# Designing a minibinder against a CarD-like RNAP-interacting domain

An exposed β-strand edge poses a double chemical problem: its backbone needs hydrogen-bond partners in precise register, while the greasy and charged side chains around it need a matching surface. That was the task for a 66-residue minibinder against a bacterial CarD-like/TRCF RNAP-interacting domain-containing protein. All structures and binding changes here were computed, and none was measured.

Target sequence: MNFHTGDTVMHWTYGIGQIVNLEERDLSGSRTLYYAVQARDLTVWVPADGNVGSRLRTPTPKSRFKQLLTILSDPSEPLPEDRLERRTRLLELLSDGRVESLCRLIRDLSAYQKLKAKPMNDNDQMVLKQSRNTLLGEWEFVLSISHAEAEHELHHLLASTPLEIHE

Starting binder: MIELNLEQAKELVKKAARGGFDIILKKSIEDGKRVYHLITAKGDRRFEAYLSEDLFKIVEKILTGQ

Backbone model:
Amino acid sequence: MNFHTGDTVMHWTYGIGQIVNLEERDLSGSRTLYYAVQARDLTVWVPADGNVGSRLRTPTPKSRFKQLLTILSDPSEPLPEDRLERRTRLLELLSDGRVESLCRLIRDLSAYQKLKAKPMNDNDQMVLKQSRNTLLGEWEFVLSISHAEAEHELHHLLASTPLEIHE
Amino acid sequence: MIELNLEQAKELVKKAARGGFDIILKKSIEDGKRVYHLITAKGDRRFEAYLSEDLFKIVEKILTGQ
């Protein structure tokens, strides 16, 4: 997978950004090629190696993005009660990094938290925050809307999610 | 989280590049004050430290080759 200067990309961890340069750098005693990705409040230098596709992807097309957002209002799926199993499941969804997985993560973790009615543990809180920020950033770009508008829609779609015990 | 000096920041960048880590320069607001971060990450392995504003600009120039 090859990216070029000017391309808009999604970073697995830091969300929407733009390739601002492709640089060969001698940072360690050998020359290494890096993508410089400019996000909202940070710049990420990503090694341009065989694993770049696990860190960067193209944004989801507008019509597909709108279609996938309906997942947020689908009935939630249960998450493991065991903390390690839940962490594994959440990290799998987060590492996938596609809109479908992020929507499932946000939907299911939000529902899980409402059912527990207690403070969210540190890992769940971190994962929810990261997945929300990533989804909202892509949302703002793909649909050309403000952060406030994207946050409002996210809240609306989640509030429309029915609580399902059996279905 | 610690604040790095120049030699520590250069060493971190060098080690991160050698290890194939993402290298991140980030600005944020903490307690109403602008703060500057150098972050290195690869999978679950992550390190984050503060930089002074002046050091942030120096590290940025190192990473951009300027």
């Amino acid at each position: 997978m090859n990216f070029h200067t000017g391309d808009t990309v999604m970073h697995w961890t830091y969300g929407i950004g733009q390739i601002v340069n492709l640089e060969e750098r001698d940072l360690s005693g050998s020359r290494t090629l890096y993508y410089a990705v400019q996000a909202r409040d940070l710049t990420v230098w990503v090694p341009a190696d065989g694993n770049v596709g696990s860190r960067l992807r193209t944004p989801t097309p507008k019509s597909r993005f709108k279609q996938l957002l309906t997942i947020l209002s689908d009935p939630s799926e249960p998450l493991p009660e065991d903390r390690l199993e839940r962490r594994t499941r959440l990290l799998e969804l987060l590492s996938d990094g596609r809109v479908e997985s992020l929507c499932r993560l946000i939907r299911d973790l939000s529902a899980y938290q409402k059912l527990k009615a207690k403070p969210m543990n540190d890992n769940d809180q971190m994962v929810l925050k990261q997945s929300r920020n990533t989804l909202l950033g892509e949302w703002e770009f793909v649909l050309s809307i403000s952060h406030a508008e994207a946050e409002h829609e996210l809240h609306h779609l989640l509030a429309s999610t029915p609580l399902e015990i059996h279905e | 989280m610690i604040e790095l000096n120049l030699e520590q920041a250069k060493e971190l960048v060098k080690k991160a590049a050698r290890g194939g880590f993402d290298i991140i320069l980030k600005k944020s607001i903490e307690d109403g004050k602008r703060v500057y971060h150098l972050i290195t990450a690869k999978g679950d392995r992550r390190f984050e430290a503060y930089l002074s504003e002046d050091l942030f600009k120096i590290v940025e120039k190192i990473l951009t080759g300027q």

In the starting model, binder strand 2 paired with the target through backbone hydrogen bonds from Ile23, Leu25 and Lys27 to target Trp45, Thr43 and Asp41, respectively. Binder helix 1 lay against the target loop carrying Leu27 and Ser28, and helix 2 reached target Arg25 and Trp45. A script made each candidate by mutating the reference, meaning the best design so far, initially the starting binder.

## The paired strand and its flanks

The first candidate combined Phe21 to Trp with Ile23 to Val, and predicted affinity fell. In the loop before strand 2, Trp21 kept the phenylalanine's light contact with target Trp45 and Pro47 but not Tyr34. Val23 preserved the backbone bond to target Trp45, while binder Leu63 lost its bond to target Arg25. That distant change suggested a shift in seating, which either mutation could have caused.

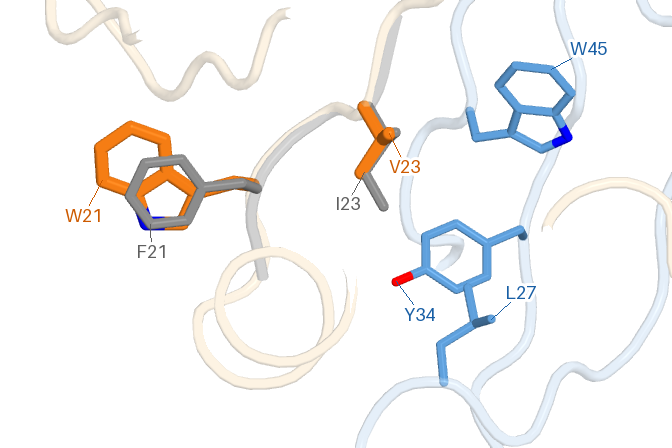
Ile23 to Val and Phe21 to Trp near target Leu27, Tyr34 and Trp45, with old side chains gray, new ones orange and target residues blue. In every panel, a dashed line is a polar contact in that particular model; some don't hold up in repeat predictions, and the text doesn't count them.

Lys42 to Gly in strand 3, with Leu63 to His in helix 2, gave a large predicted loss. Lys42 had only grazed target Arg55, whereas Leu63 had rested on target Trp45 and bonded through its backbone to Arg25. The mutant could not be placed reliably. Glycine may have loosened the strand, or the more polar histidine may have suited the tryptophan surface poorly.

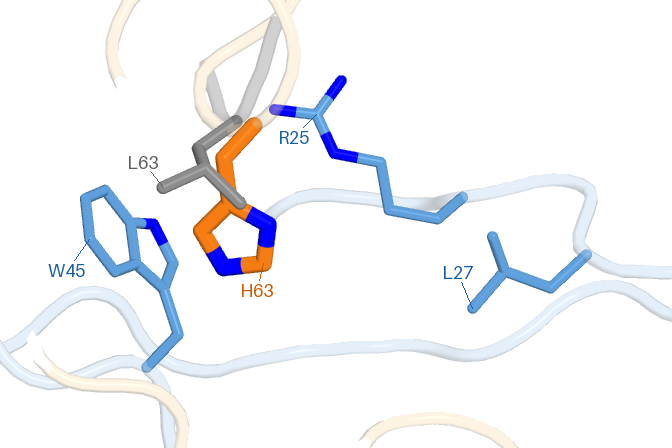
Leu63 to His beside target Arg25, Leu27 and Trp45.

Lys27 to Arg, alone, left predicted affinity about the same and was not kept. Both long, positive residues supported the backbone bond from strand 2 to target Asp41, and the guanidinium group found no additional partner.

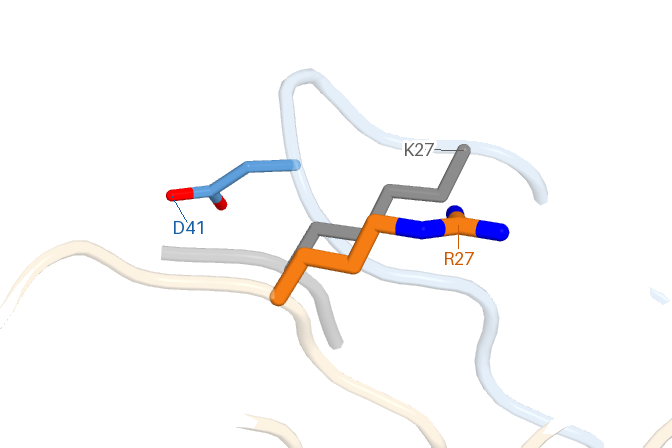
Lys27 to Arg beside target Asp41.

When Lys27 to Arg came with Leu63 to Phe, the result was a predicted loss. Phe63 lay against target Leu27 and Trp45 but lacked the backbone bond to Arg25, and Arg27 now merely brushed target Asp41. Since the arginine had been harmless alone, the bulkier ring was the likelier cause, perhaps by nudging the binder out of position.

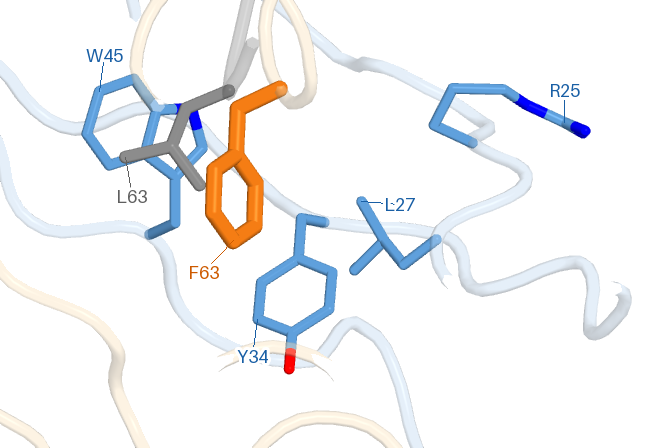
Leu63 to Phe among target Arg25, Leu27, Tyr34 and Trp45.

## Helix 1, the strand and nearby loops

Predicted affinity fell with Lys14 to Leu and Ala16 to Glu, both in helix 1. Leu14 settled against target Leu27, which the lysine had only skimmed, but binder Val13 lost its own contact there. Glu16 also gave up the alanine's faint contact with target Tyr34. The new hydrophobic contact thus appeared to replace an existing one.

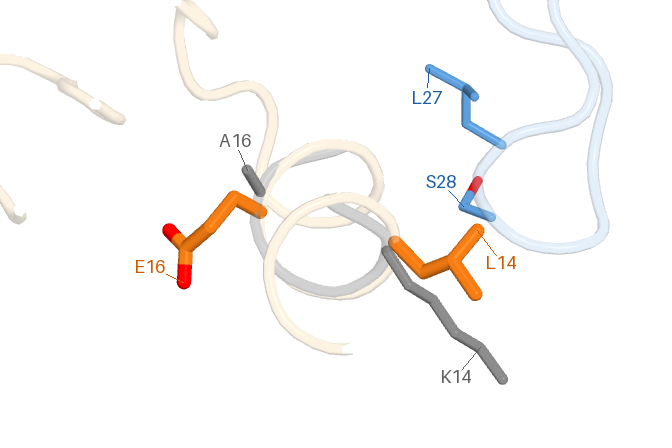
Lys14 to Leu and Ala16 to Glu near target Leu27 and Ser28.

Pairing Lys14 to Ala with Leu25 to Ile also brought a predicted loss. Ala14 sat against target Ser28, and Ile25 retained the leucine's backbone bond to target Thr43 and its contact with Trp45. The contacts did not explain this result.

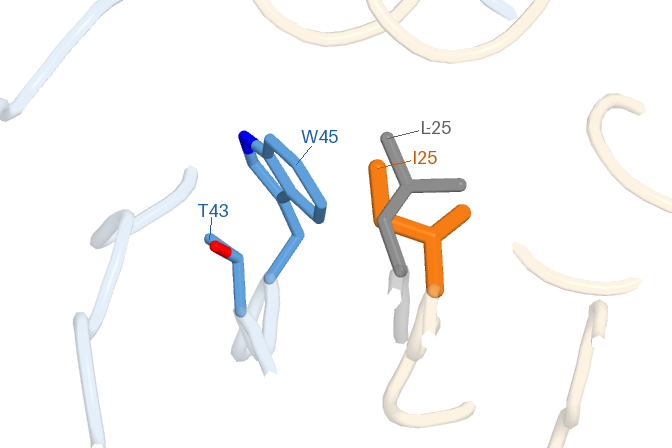
Leu25 to Ile beside target Thr43 and Trp45.

Val13 to Phe together with Gly20 to Glu sent predicted affinity down sharply, leaving no trustworthy model of the complex. In the reference, Val13 met target Leu27, and the backbone of loop residue Gly20 bonded to target Arg55. A glutamate near arginine might look attractive, but glycine permits backbone angles that other residues resist. A distorted loop or crowding by the new ring could account for the drop.

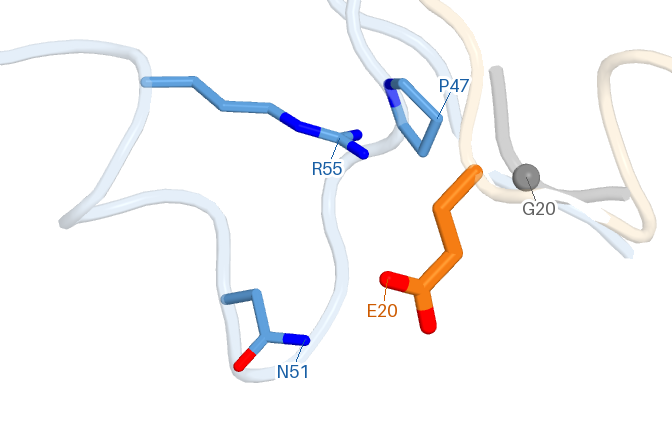
Gly20 to Glu near target Pro47, Asn51 and Arg55.

Lys27 to Arg with Gln66 to Asn made no appreciable predicted difference, so the reference stood. Arg27 again kept the backbone bond to target Asp41, and the binder's C-terminal residue had no lasting target contact with either amide side chain.

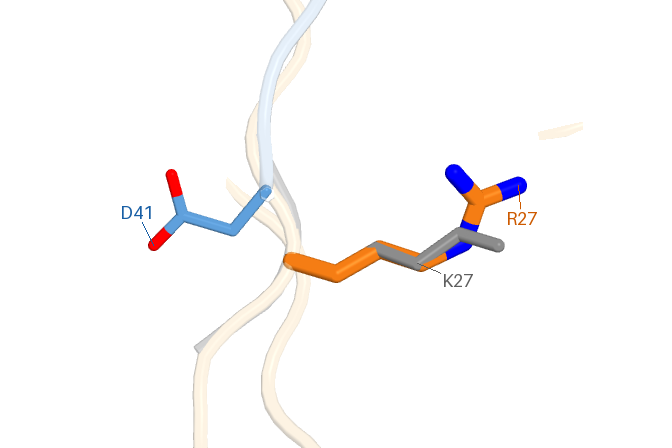
Lys27 to Arg with target Asp41.

A predicted loss followed Val13 to Ser and Gly43 to Gln. The small, polar serine gave up the valine's contact with target Leu27, and loop residue Gln43 lost the glycine's slight contact with target Trp12. Uncovering the target leucine was a plausible cost, though neither mutation was tested alone.

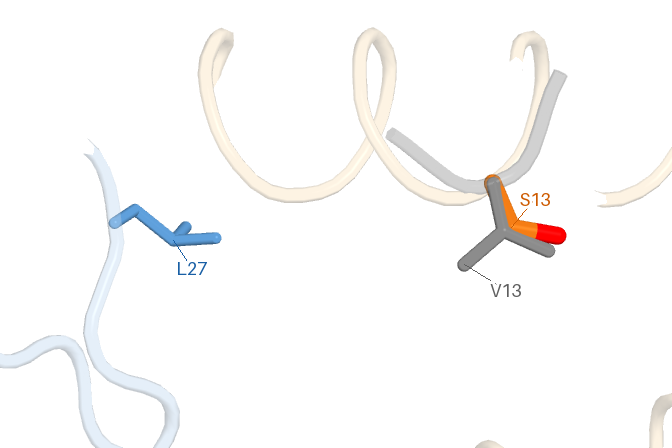
Val13 to Ser near target Leu27.

## Side chains in and around strand 2

Ile24 to Val plus Leu25 to Tyr produced a large predicted loss. Val24 still occupied the hydrophobic patch of target Tyr14, Leu42 and Val44. Tyr25 kept the backbone bond to target Thr43 but no longer lay against Trp45, and a new backbone bond from binder Phe21 to target Tyr34 did not compensate. Strand pairing apparently needed well-fitted side chains too.

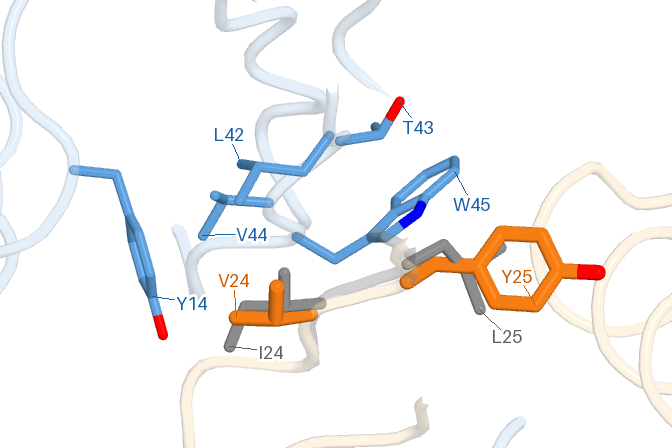
Ile24 to Val and Leu25 to Tyr with target Tyr14, Leu42, Thr43, Val44 and Trp45.

With Phe21 to Tyr and Lys27 to Arg, predicted affinity held roughly level, and neither was carried forward. Tyr21 made the same glancing contacts as phenylalanine with target Tyr34, Trp45 and Pro47, its hydroxyl adding no bond to the target. Arg27 stayed paired with target Asp41.

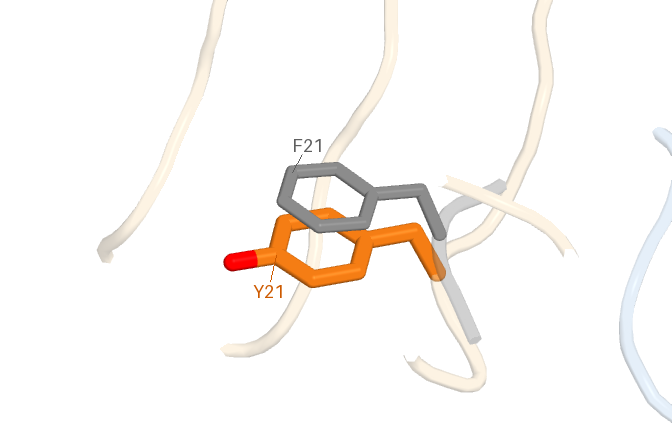
Phe21 to Tyr, with no target residue near enough to be drawn.

Predicted affinity fell steeply for Lys14 to Leu with Leu25 to Val, and the binding arrangement became uncertain. Lys14 had only skirted target Leu27 and Ser28, while Leu25 had engaged target Thr43 and Trp45. The shorter valine may have covered that tryptophan poorly, although Leu14 had also appeared in an earlier losing candidate.

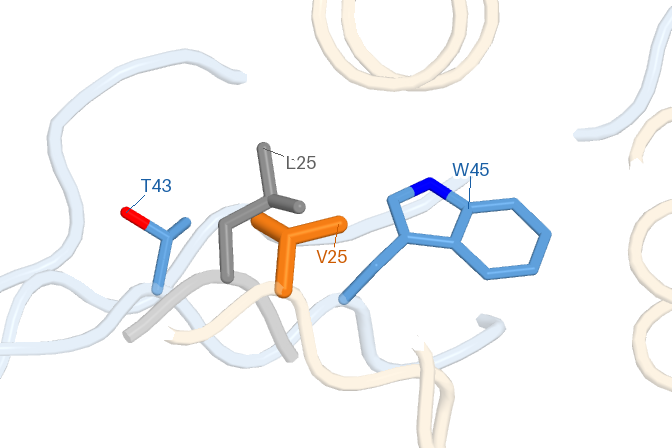
Leu25 to Val beside target Thr43 and Trp45.

Asp22 to Leu and Ile24 to Thr likewise caused a large predicted loss, with no dependable placement on the target. Asp22 had formed a salt bridge with target Arg55, hydrogen-bonded to His11 and touched Val44. Leucine could supply neither polar interaction, and threonine would put a hydroxyl where Ile24 had met the hydrophobic patch. Either mismatch could have been responsible.

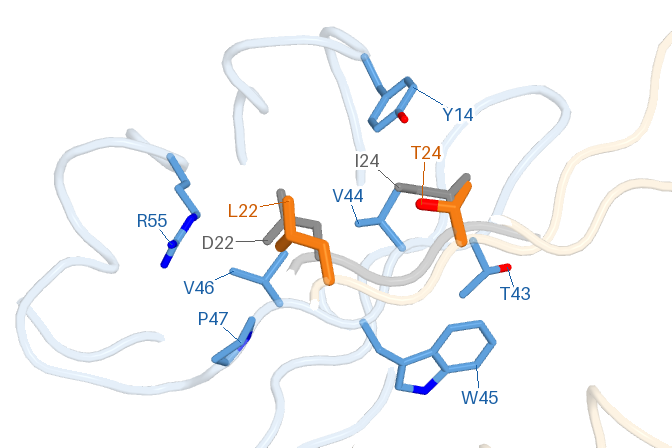
Asp22 to Leu and Ile24 to Thr with target residues including Tyr14, Val44, Trp45 and Arg55.

## The rim around the paired strand

Asp44 to Phe with Thr64 to Ser gave a predicted gain and became the reference. Loop residue Asp44 had made no persistent target contact, but Phe44 reached Leu91 and Leu94 on a target helix. In helix 2, Ser64 grazed target Glu23, Arg25 and Trp45 just as threonine had. Burying an aromatic ring against leucines seemed the likelier explanation, but no candidate separated the two mutations.

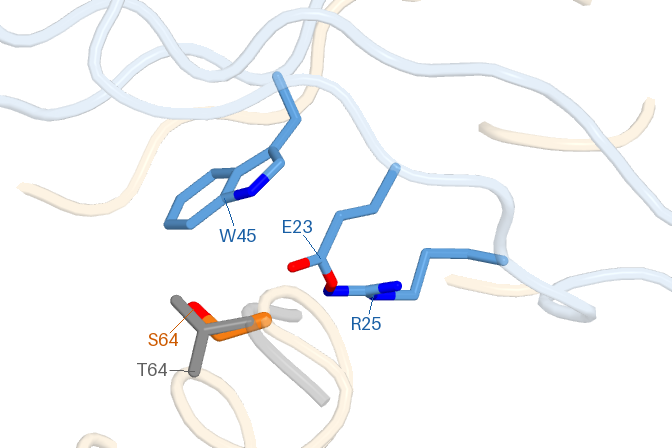
Thr64 to Ser near target Glu23, Arg25 and Trp45.

On that background, Leu25 to Phe and Ile62 to Glu led to a large predicted loss. Phe25 kept the contacts with target Thr43 and Trp45. In helix 2, Glu62 made a backbone bond to target Arg25, where isoleucine had lightly touched Arg25 and Leu27. Binder Arg18 and Ser64 even gained contacts with target Ser28 and Trp45, respectively. None of this explained the loss, which may have reflected strain within the binder.

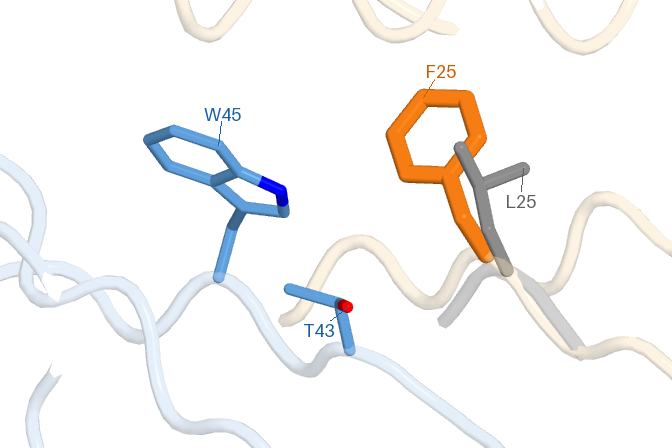
Leu25 to Phe beside target Thr43 and Trp45.

The single mutation Lys27 to Ala lowered predicted affinity. The backbone bond to target Asp41 gave way to a marginal contact, even though alanine has the same backbone groups. Because arginine had been tolerated, a long, positive side chain probably helped hold this end of the strand near the acidic target residue.

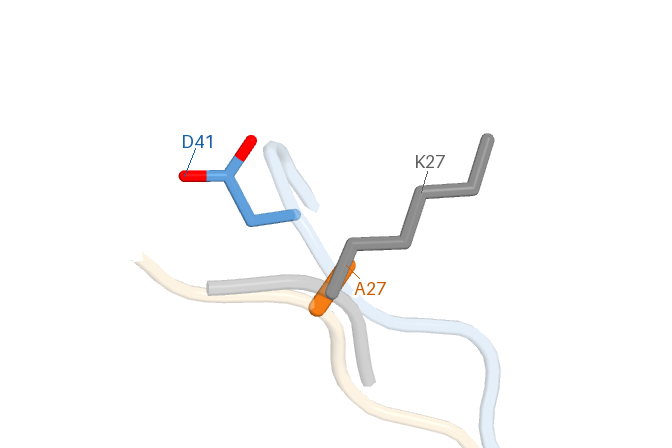
Lys27 to Ala beside target Asp41.

Ala41 to Gln, in strand 3, raised predicted affinity and was carried forward. Alanine had scarcely reached target Tyr14, whereas glutamine hydrogen-bonded to both Thr13 and Tyr14 in that target loop. Binder Arg18 also gained contact with target Ser28. The longer side chain, whose amide can both donate and accept hydrogen bonds, appeared to bridge a gap that alanine left open.

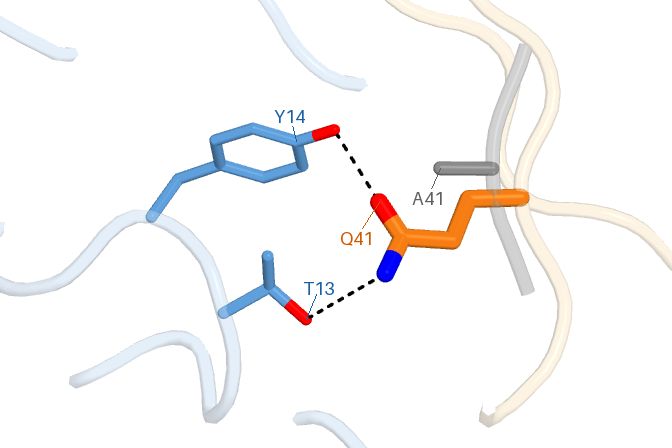
Ala41 to Gln beside target Thr13 and Tyr14.

Ala17 to Gln, in helix 1, brought a predicted loss against this new reference. The residue exchanged its contact with target Leu27 for one with Tyr34. Meanwhile binder Phe44 lost the contacts it then had with target Leu91 and Ser95, and binder Leu63 parted from target Leu27. Such scattered changes suggested that glutamine was too large here and tilted the binder.

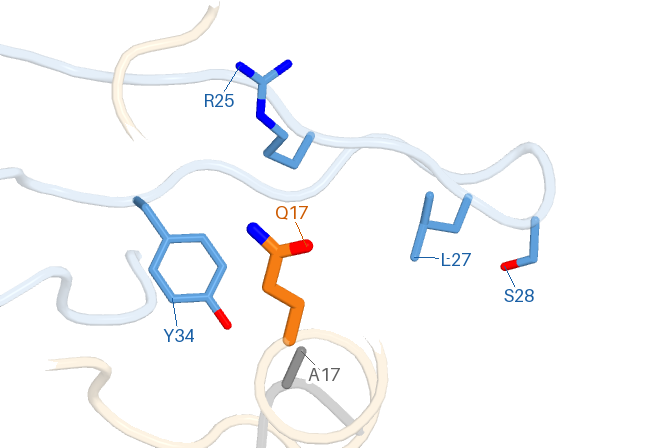
Ala17 to Gln among target Arg25, Leu27, Ser28 and Tyr34.

For Arg46 to Lys with Glu60 to Phe, predicted affinity rose, and both mutations were kept. In strand 4, Lys46 remained on the fringe of target Tyr14, like the arginine. In helix 2, Glu60 had lacked a stable target partner, but Phe60 lay against target Trp45. Extra cover for the indole ring was a reasonable explanation, although the lysine's share was not isolated.

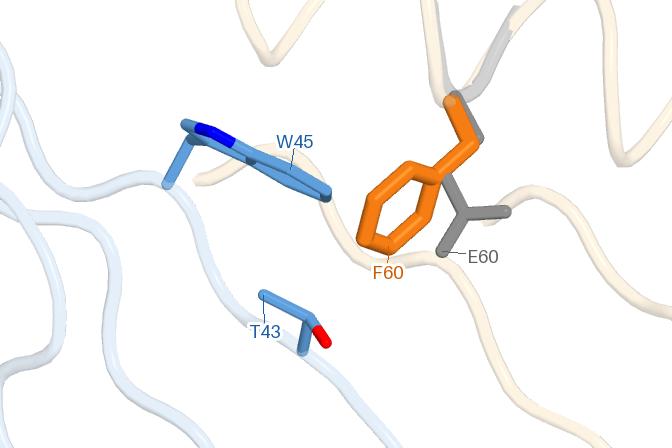
Glu60 to Phe near target Thr43 and Trp45.

## The whole interface

That last candidate was the best overall, with a large predicted gain over the start and a confidently modelled interface. It carried Ala41 to Gln, Asp44 to Phe, Arg46 to Lys, Glu60 to Phe and Thr64 to Ser.

Final binder: MIELNLEQAKELVKKAARGGFDIILKKSIEDGKRVYHLITQKGFRKFEAYLSEDLFKIVFKILSGQ

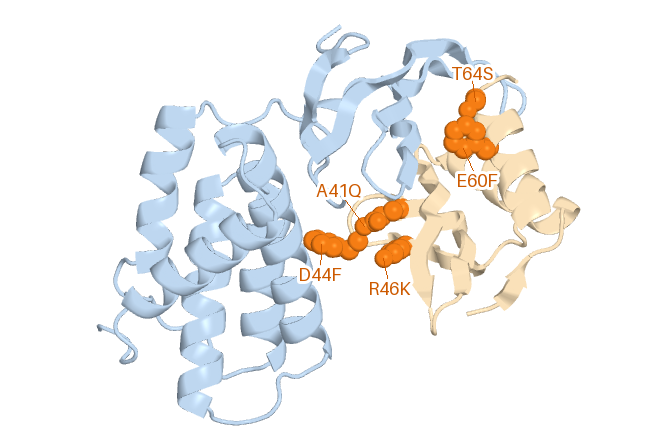
The final complex, with the target pale blue, the binder pale orange and side chains that differ from the start as orange spheres.

The predictions favored keeping binder strand 2 paired with the target edge and extending the interface around it. Along that strand, they favored an acidic Asp22 for target His11 and Arg55, a hydrophobic Ile24 for target Tyr14, Leu42 and Val44, and lysine or arginine at position 27. Leucine remained the choice at binder position 25, since candidates with Ile, Val, Phe or Tyr all lost predicted affinity, though each carried another mutation.

Around the strand, the preferred designs kept compact, nonpolar Val13 and Ala17 against target Leu27, Gly20 beside target Arg55, and Leu63 on target Trp45. Predicted gains came with new contacts from binder positions that had done little: a hydrogen-bonding glutamine at 41, a phenylalanine at 44 that ended up against target Trp12, Leu91 and Ser95, and another at 60 on target Trp45. Only the glutamine was tested alone.

The predictions argued most directly against enlarging binder Ala17 to glutamine or trimming Lys27 to alanine. The paired mutations also counseled against removing the charge at binder position 22, replacing Gly20, putting polar residues at 13 or 24, or placing rings at 25 or 63.